# Nanobody mutations against the pilot lipoprotein GspS

The surface that the nanobody covered was a patch of helices and loops on GspS, the pilot lipoprotein of the type II secretion system in Enterobacterales. Structures and binding changes alike came from a computational model that judged predicted interfaces, and none was measured.

Target sequence: MRKNAWLFPLLLLVGCQQTVNKAPVPTASEQIKQLSALVAGSHYLQQQCKMNDIPDEDILLETALNSARNRGWDTTVPAYQVLAEQSQFRYNAILMDEGRENAAECSHLQLLLIDFLPAVRSNKGRL

Starting nanobody (VHH): QVQLVESGGGLVQPGRSLRLSCAASGYLFVNYRIAWYRQAPGKQRELVASIGILSSTDYADSVKGRFTISRDNGKNTVYLQMNSLKPEDTAVYYCNVVKLDYWGQGTQVTVSS

Computed backbone of the complex, before any changes:
């Protein structure tokens, strides 16, 4: 009816700005899979790669949840109850598959998480 | 819609203890940092304590060693144990779900002889 004029010009002018409004929403299960992988990978970097500028798991979870909310995902749905548990499960899976202090995995995860780590490092965790 | 209910306030003598509760309905606390704030008459609201998703805690300097924040995700409730209460702890205490800016109605704590 009357959505066309404002949205079309914005989409045409700056592509990065437009992705914020129109990204397809994955299922809650896919959301948890993505977020838990971000947390688990960052946790491995902190603990096993000795990256002391990466905060503890509490802040990693907060950062992932903030990212989800900024994408327009509804973090209040019941599926989100398992996020912390799934994150720990994935961290333990990395330990089983790659072992402790694996330098190749440390390099790999830094590349995979390149877009997430700035948000993690900037989160102070205090109100 | 989240509804928060603070309880456990009251009138107590200095040196005594109170335990405040913050219960939520219709929403789960499990993935949020929860904070207790207080506001005394004529003063700005101040942070008292917060508890993170994995139960990491922070406290205002004025309450460290006397107050303990805890959470029970199974009961969807956060607690503030307040020991060794002082007259300067007199305030309305509010719980808050961080990032959603949801507040309860508050519970009055009055510490007086």

Numbering runs sequentially along each chain, without an antibody numbering scheme. A script chose the mutations, all in the nanobody, and applied each set to the running best. The model could not place the starting design on GspS with confidence.

## CDR1 and CDR2

Carrying p.Gly52Tyr/p.Ser56Asp, the binder was predicted to attach less firmly than the starting design. The mutations added an aromatic ring and a negative charge to CDR2, but the pose remained uncertain, so contacts could not explain the loss.

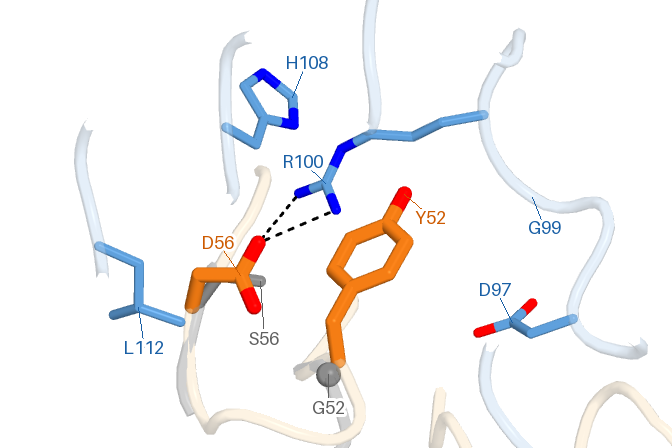
p.Gly52Tyr/p.Ser56Asp with target Asp97, Arg100 and His108, the old binder laid onto the new pose (old side chains gray, new ones orange, target residues blue). These views use one predicted model apiece and draw its polar contacts as dashes; only those that persist from model to model count as bonds in the text.

When p.Arg33Leu/p.Ala35Gly was introduced, the computed verdict was impaired binding. CDR1 gave up a positive charge and a methyl group, and no reliable pose emerged.

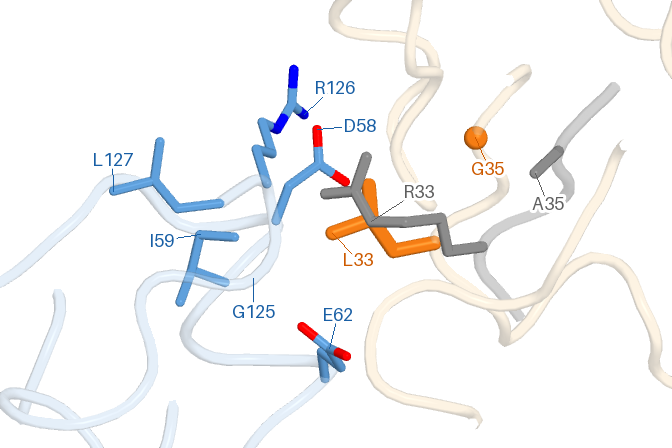
p.Arg33Leu/p.Ala35Gly with target Asp58, Glu62 and Leu127.

When we introduced p.Asn31Asp/p.Leu54Asn, we saw looser predicted binding. CDR1 gained an acid and CDR2 lost a hydrophobic side chain, with the binder's placement still unresolved.

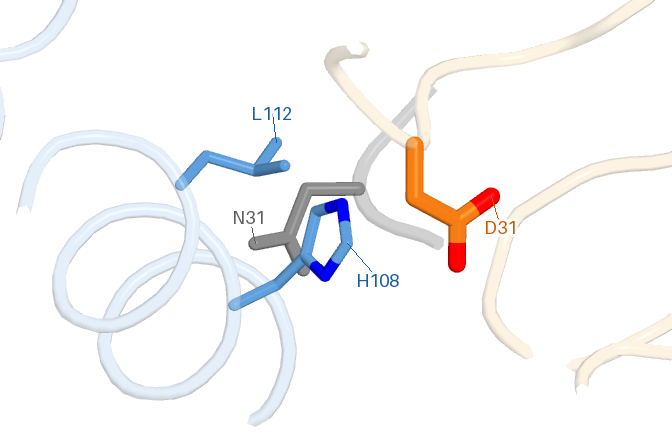
p.Asn31Asp with target His108 and Leu112, the old binder laid onto the new pose.

The p.Ile53Arg variant's modelled affinity was lower than that of the running best. A long, charged side chain replaced a branched hydrocarbon in CDR2, though there were no trustworthy contacts to show why this hurt.

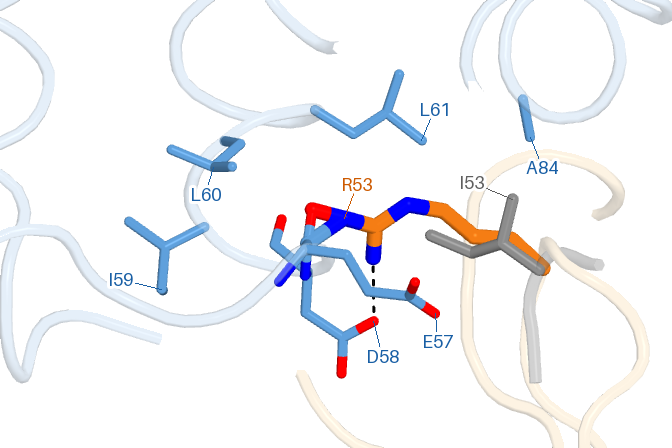
p.Ile53Arg with target Glu57, Asp58 and Leu61, the old binder laid onto the new pose.

The computed effect of p.Arg33Tyr/p.Ile53His on binding was unfavorable. Aromatic rings in CDR1 and CDR2 left the pose unsettled.

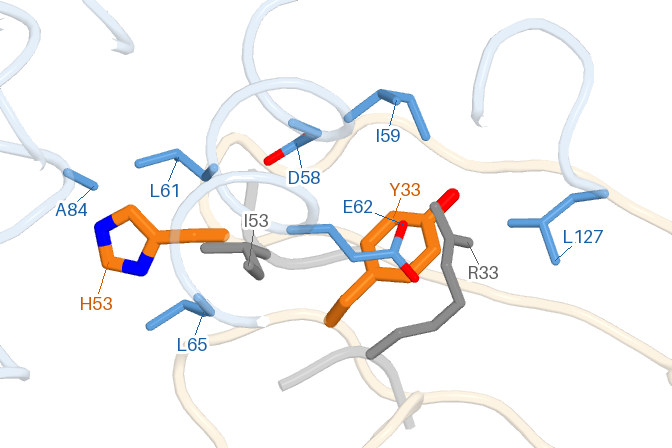
p.Arg33Tyr/p.Ile53His with target Leu61, Glu62 and Leu127.

## CDR1 and CDR3

According to the prediction, p.Arg33Leu/p.Val98Tyr bound worse than the running best. Again there was no dependable pose. Every replacement of binder Arg33 had lost ground, although each came with a second mutation.

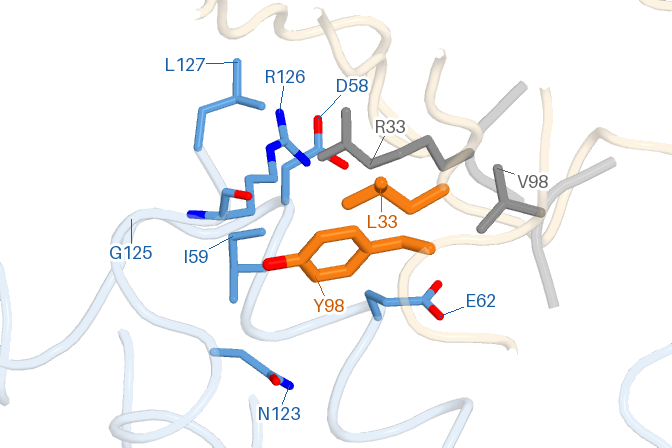
p.Arg33Leu/p.Val98Tyr with target Glu62, Gly125 and Leu127.

Carrying p.Val30Lys/p.Lys99Gln, the binder was expected to attach more firmly, and this became the running best. A confident pose now appeared. In CDR1, Lys30 hydrogen-bonded to the backbone of target Gln81, while in CDR3 the backbone of Gln99 bonded to target Arg69. Removing a positive charge near that arginine may have helped, but the two mutations were not tested separately.

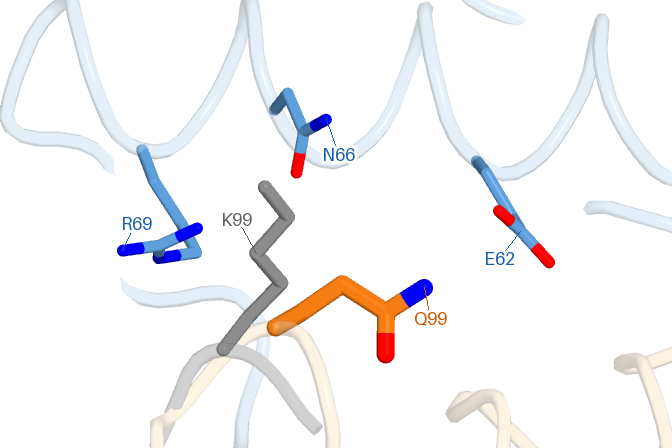
p.Lys99Gln with target Glu62, Asn66 and Arg69.

When p.Leu28Ile was introduced, the predicted verdict was essentially no change, and the running best stayed. Either isomer rested against target Thr76 from CDR1. In CDR3, Val98 picked up target Leu127 and Gln99 bonded to target Asn66 and the Glu62 backbone, without net benefit.

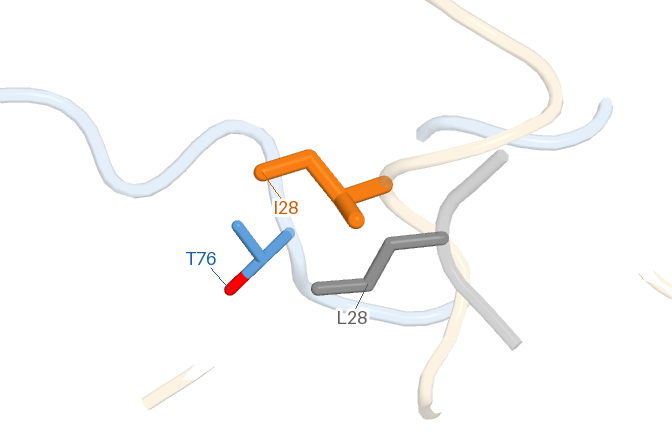
p.Leu28Ile with target Thr76.

## CDR1 and CDR2 along the target helices

When we introduced p.Asn31Leu/p.Gly52Arg, we saw much looser modelled binding. Binder Asn31 had grazed target Leu65, Tyr80 and Gln81, and Gly52 had brushed target Asp58 and Glu62. The variant lost its defined pose, even though arginine might seem suited to those acids.

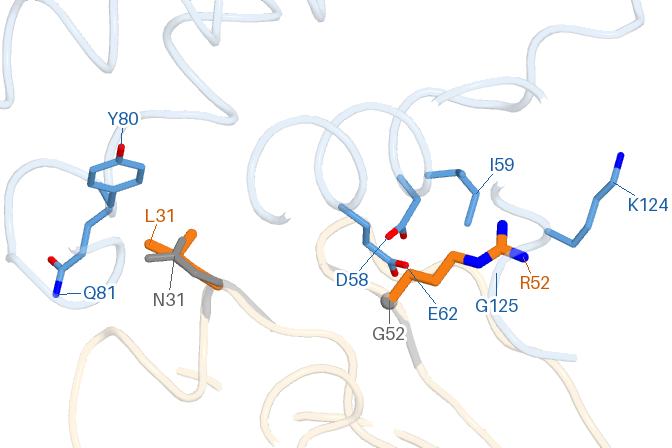
p.Asn31Leu/p.Gly52Arg with target Asp58, Glu62, Tyr80 and Gln81, the variant laid onto the earlier design's pose.

The p.Leu28Glu/p.Ser50Ile variant's predicted affinity was far lower, and it could no longer be placed reliably. Binder Leu28 had leaned on target Thr76, whereas Ser50 in CDR2 had no consistent partner. A carboxylate may have fitted poorly where leucine and isoleucine both packed, but Ile50 could also have been responsible.

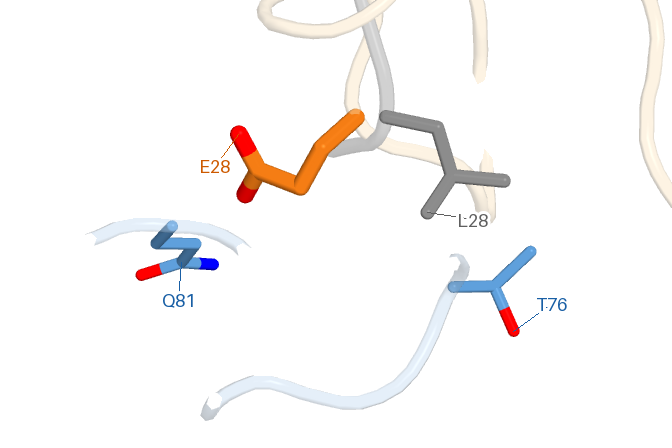
p.Leu28Glu with target Thr76 and Gln81.

The computed effect of p.Leu28Ile/p.Gly52Ser was unfavorable. Binder Ser52 packed against and hydrogen-bonded to target Asp58, but binder Ser56 lost both its side-chain and backbone bonds to that acid, and Ile28 slipped off target Thr76. Since p.Leu28Ile alone had been neutral, the serine probably caused the loss by disturbing the existing bonds.

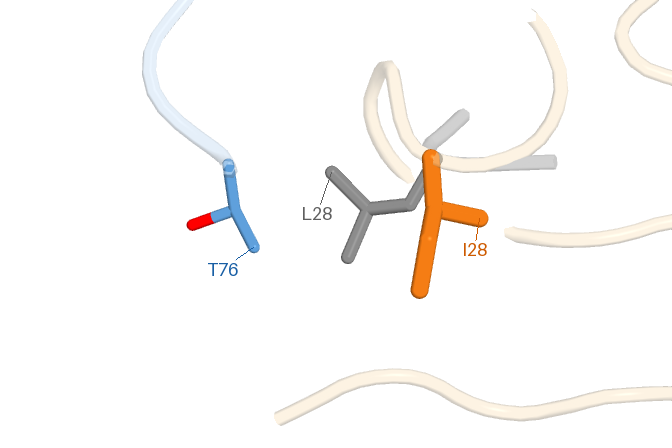
p.Leu28Ile with target Thr76.

According to the prediction, p.Gly52Tyr bound better than the running best, and it was carried forward. Where glycine had only skimmed the surface, the ring lay against target Asp58 and Ile59. Binder Asn31 also settled onto target Leu65, while Ser56 lost its backbone bond to target Asp58. The tyrosine probably filled space that glycine left empty. Its earlier loss had come alongside p.Ser56Asp, in a binder with no settled pose.

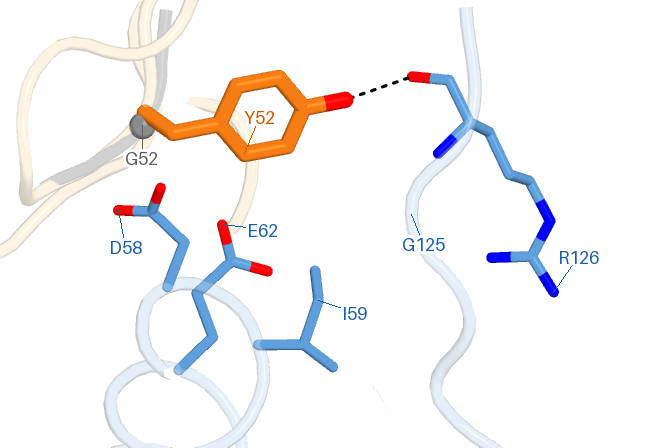
p.Gly52Tyr with target Asp58, Ile59 and Glu62.

## CDR2 and CDR3

Carrying p.Tyr52Arg/p.Gln99Ser, the binder was predicted to attach far less firmly. The pose dissolved, and with it went Tyr52's packing on target Asp58 and Ile59, and the packing and hydrogen bond that Gln99 by then made with target Glu62. Both variants with Arg52 had lost their pose, suggesting that this site preferred a ring to a charge, though neither isolated the arginine.

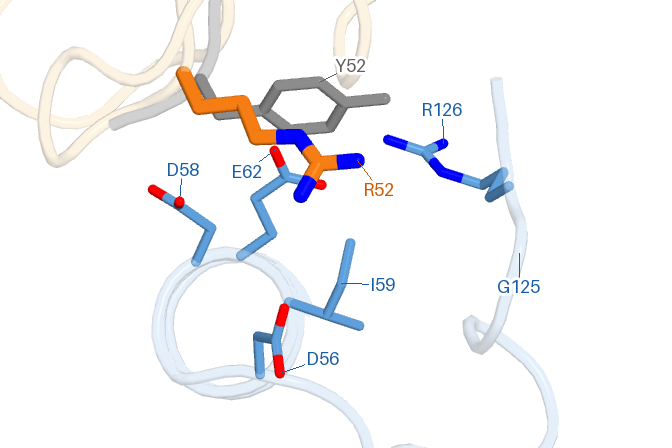
p.Tyr52Arg with target Asp58, Ile59 and Glu62.

When p.Ser56Lys/p.Leu100Pro was introduced, the computed verdict was a large improvement, making this the running best. Position 56 traded a hydrogen bond to target Asp58 for a salt bridge with target Asp56. In CDR3, Pro100 only grazed target Arg69, on which leucine had packed. Binder Arg33 and Val98 gained contact with target Leu127, while the binder's own Asp58 lost it and binder Tyr32 lost a bond to target Thr75.

A positive charge plausibly suited this acidic stretch, consistent with the earlier loss involving p.Ser56Asp. Proline may also have stiffened CDR3, so neither mutation could take sole credit.

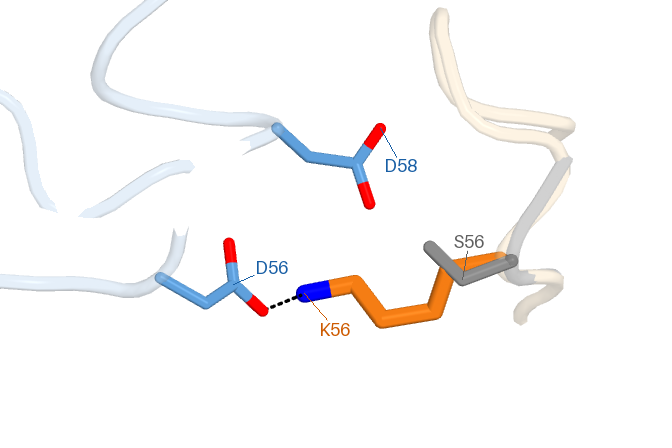
p.Ser56Lys with target Asp56 and Asp58.

## CDR1 at the target loop, and CDR2 at the acidic helix

When we introduced p.Leu28Ile/p.Tyr32Ser, predicted binding held about steady, and the pair was not kept. Ile28 retained target Thr76 but not leucine's contacts with Tyr80 and Gln81. Ser32 gave up tyrosine's faint contacts with target Arg69, Thr75 and Thr76. New packing of binder Lys30 on target Gln81 and binder Pro100 on target Arg69 may have compensated.

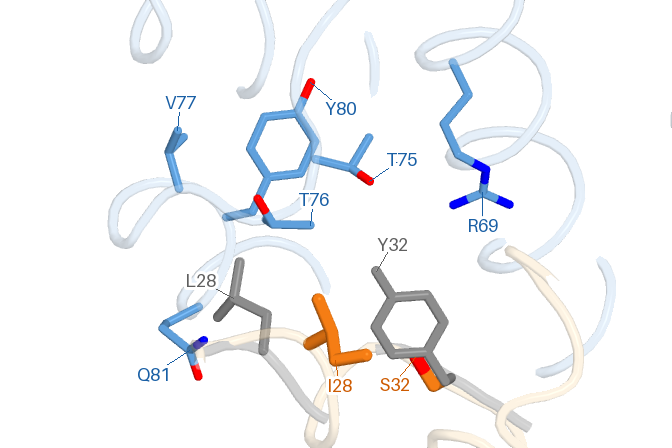
p.Leu28Ile/p.Tyr32Ser with target Arg69, Thr76, Tyr80 and Gln81.

The p.Tyr27Asn/p.Ser50Val variant's modelled affinity was far lower. Binder Tyr27 had covered target Val77, Pro78 and Gln81, whereas asparagine only just reached Gln81. Val50 lost serine's slight touch on target Leu127, and binder Arg33 came off that leucine too. Uncovering the nonpolar valine and proline was a likely cost, although both variants that enlarged Ser50 fared very poorly.

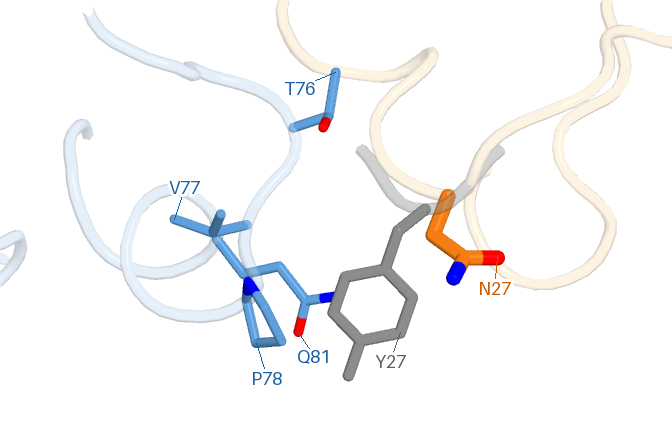
p.Tyr27Asn with target Val77, Pro78 and Gln81.

The predicted effect of p.Ile53Tyr/p.Ser55Ala was strongly unfavorable. Tyr53 kept the backbone bond to target Asp58 and the packing on Leu61, but exchanged Glu62 for Leu65. Position 55 stayed marginal to target Asp58. Binder Asn31 and Tyr32 gained target Arg69, and Tyr52 gained Gly125. However, binder Tyr27, Asn31 and Arg33 lost contacts with target Gln81, Tyr80 and Glu62, respectively. The bulkier ring may have shifted the binder enough to unseat CDR1.

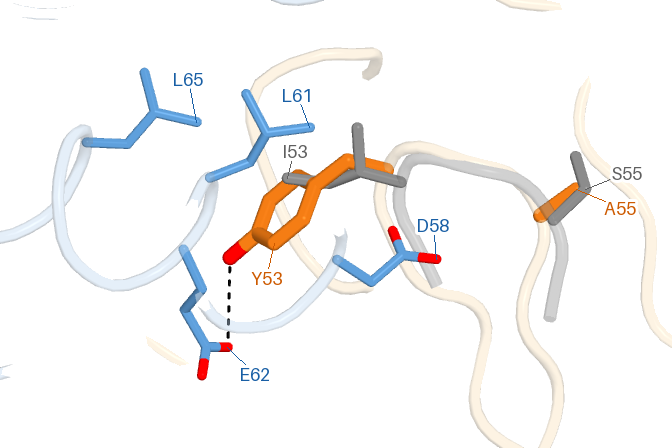
p.Ile53Tyr/p.Ser55Ala with target Asp58, Leu61, Glu62 and Leu65.

According to the prediction, p.Phe29Leu bound worse than the running best. Neither side chain made steady contact with GspS, yet binder Tyr27 lost target Pro78 and Gln81, and Leu28 lost target Tyr80. The phenylalanine probably supported the shape of CDR1 from within.

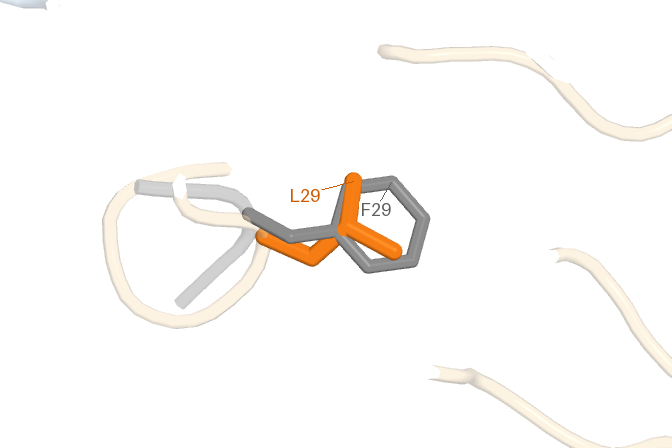
p.Phe29Leu, with no target residue close enough to be drawn.

## The assembled interface

The best design overall carried p.Val30Lys/p.Gly52Tyr/p.Ser56Lys/p.Lys99Gln/p.Leu100Pro. It had a confidently modelled interface and was predicted to bind far better than the starting design.

Final nanobody: QVQLVESGGGLVQPGRSLRLSCAASGYLFKNYRIAWYRQAPGKQRELVASIYILSKTDYADSVKGRFTISRDNGKNTVYLQMNSLKPEDTAVYYCNVVQPDYWGQGTQVTVSS

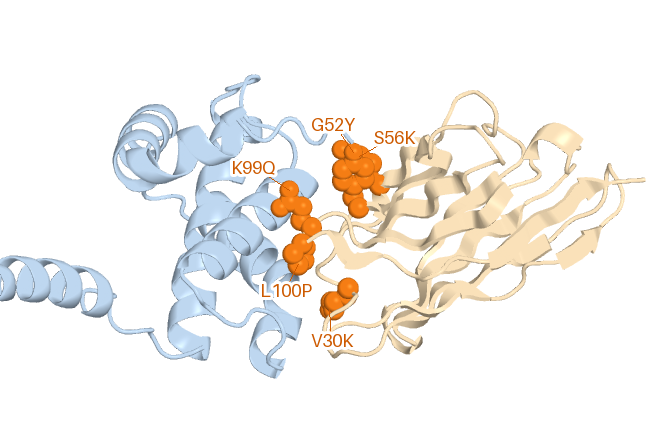
The whole final complex, with GspS pale blue, the nanobody pale orange and the side chains that differ from the start as orange spheres.

The predictions favored positive charges placed to meet target acids: binder Lys56 at Asp56, Arg33 at Glu62 and Lys30 at Glu85. They also favored aromatic or aliphatic cover, with binder Tyr27 and Leu28 over target Thr76 to Gln81, and Tyr52, Ile53 and Leu54 along target Glu57 to Glu62. The backbones of Ile53 and Leu54 bonded to target Asp58. Binder Arg33, Val98 and framework Leu47 gathered around target Leu127. Neutral amides supplied further hydrogen bonds, from binder Asn31 to the target Tyr80 backbone and from Gln99 to target Asn66.

On these predictions, a binder should keep Phe29 as a likely loop support and avoid arginine at 52 or a large or charged replacement for Ile53. Acids at binder positions 28, 31 and 56, a small residue at 27, larger ones at 50 and the loss of Arg33 were also disfavored, though each was seen only alongside another mutation.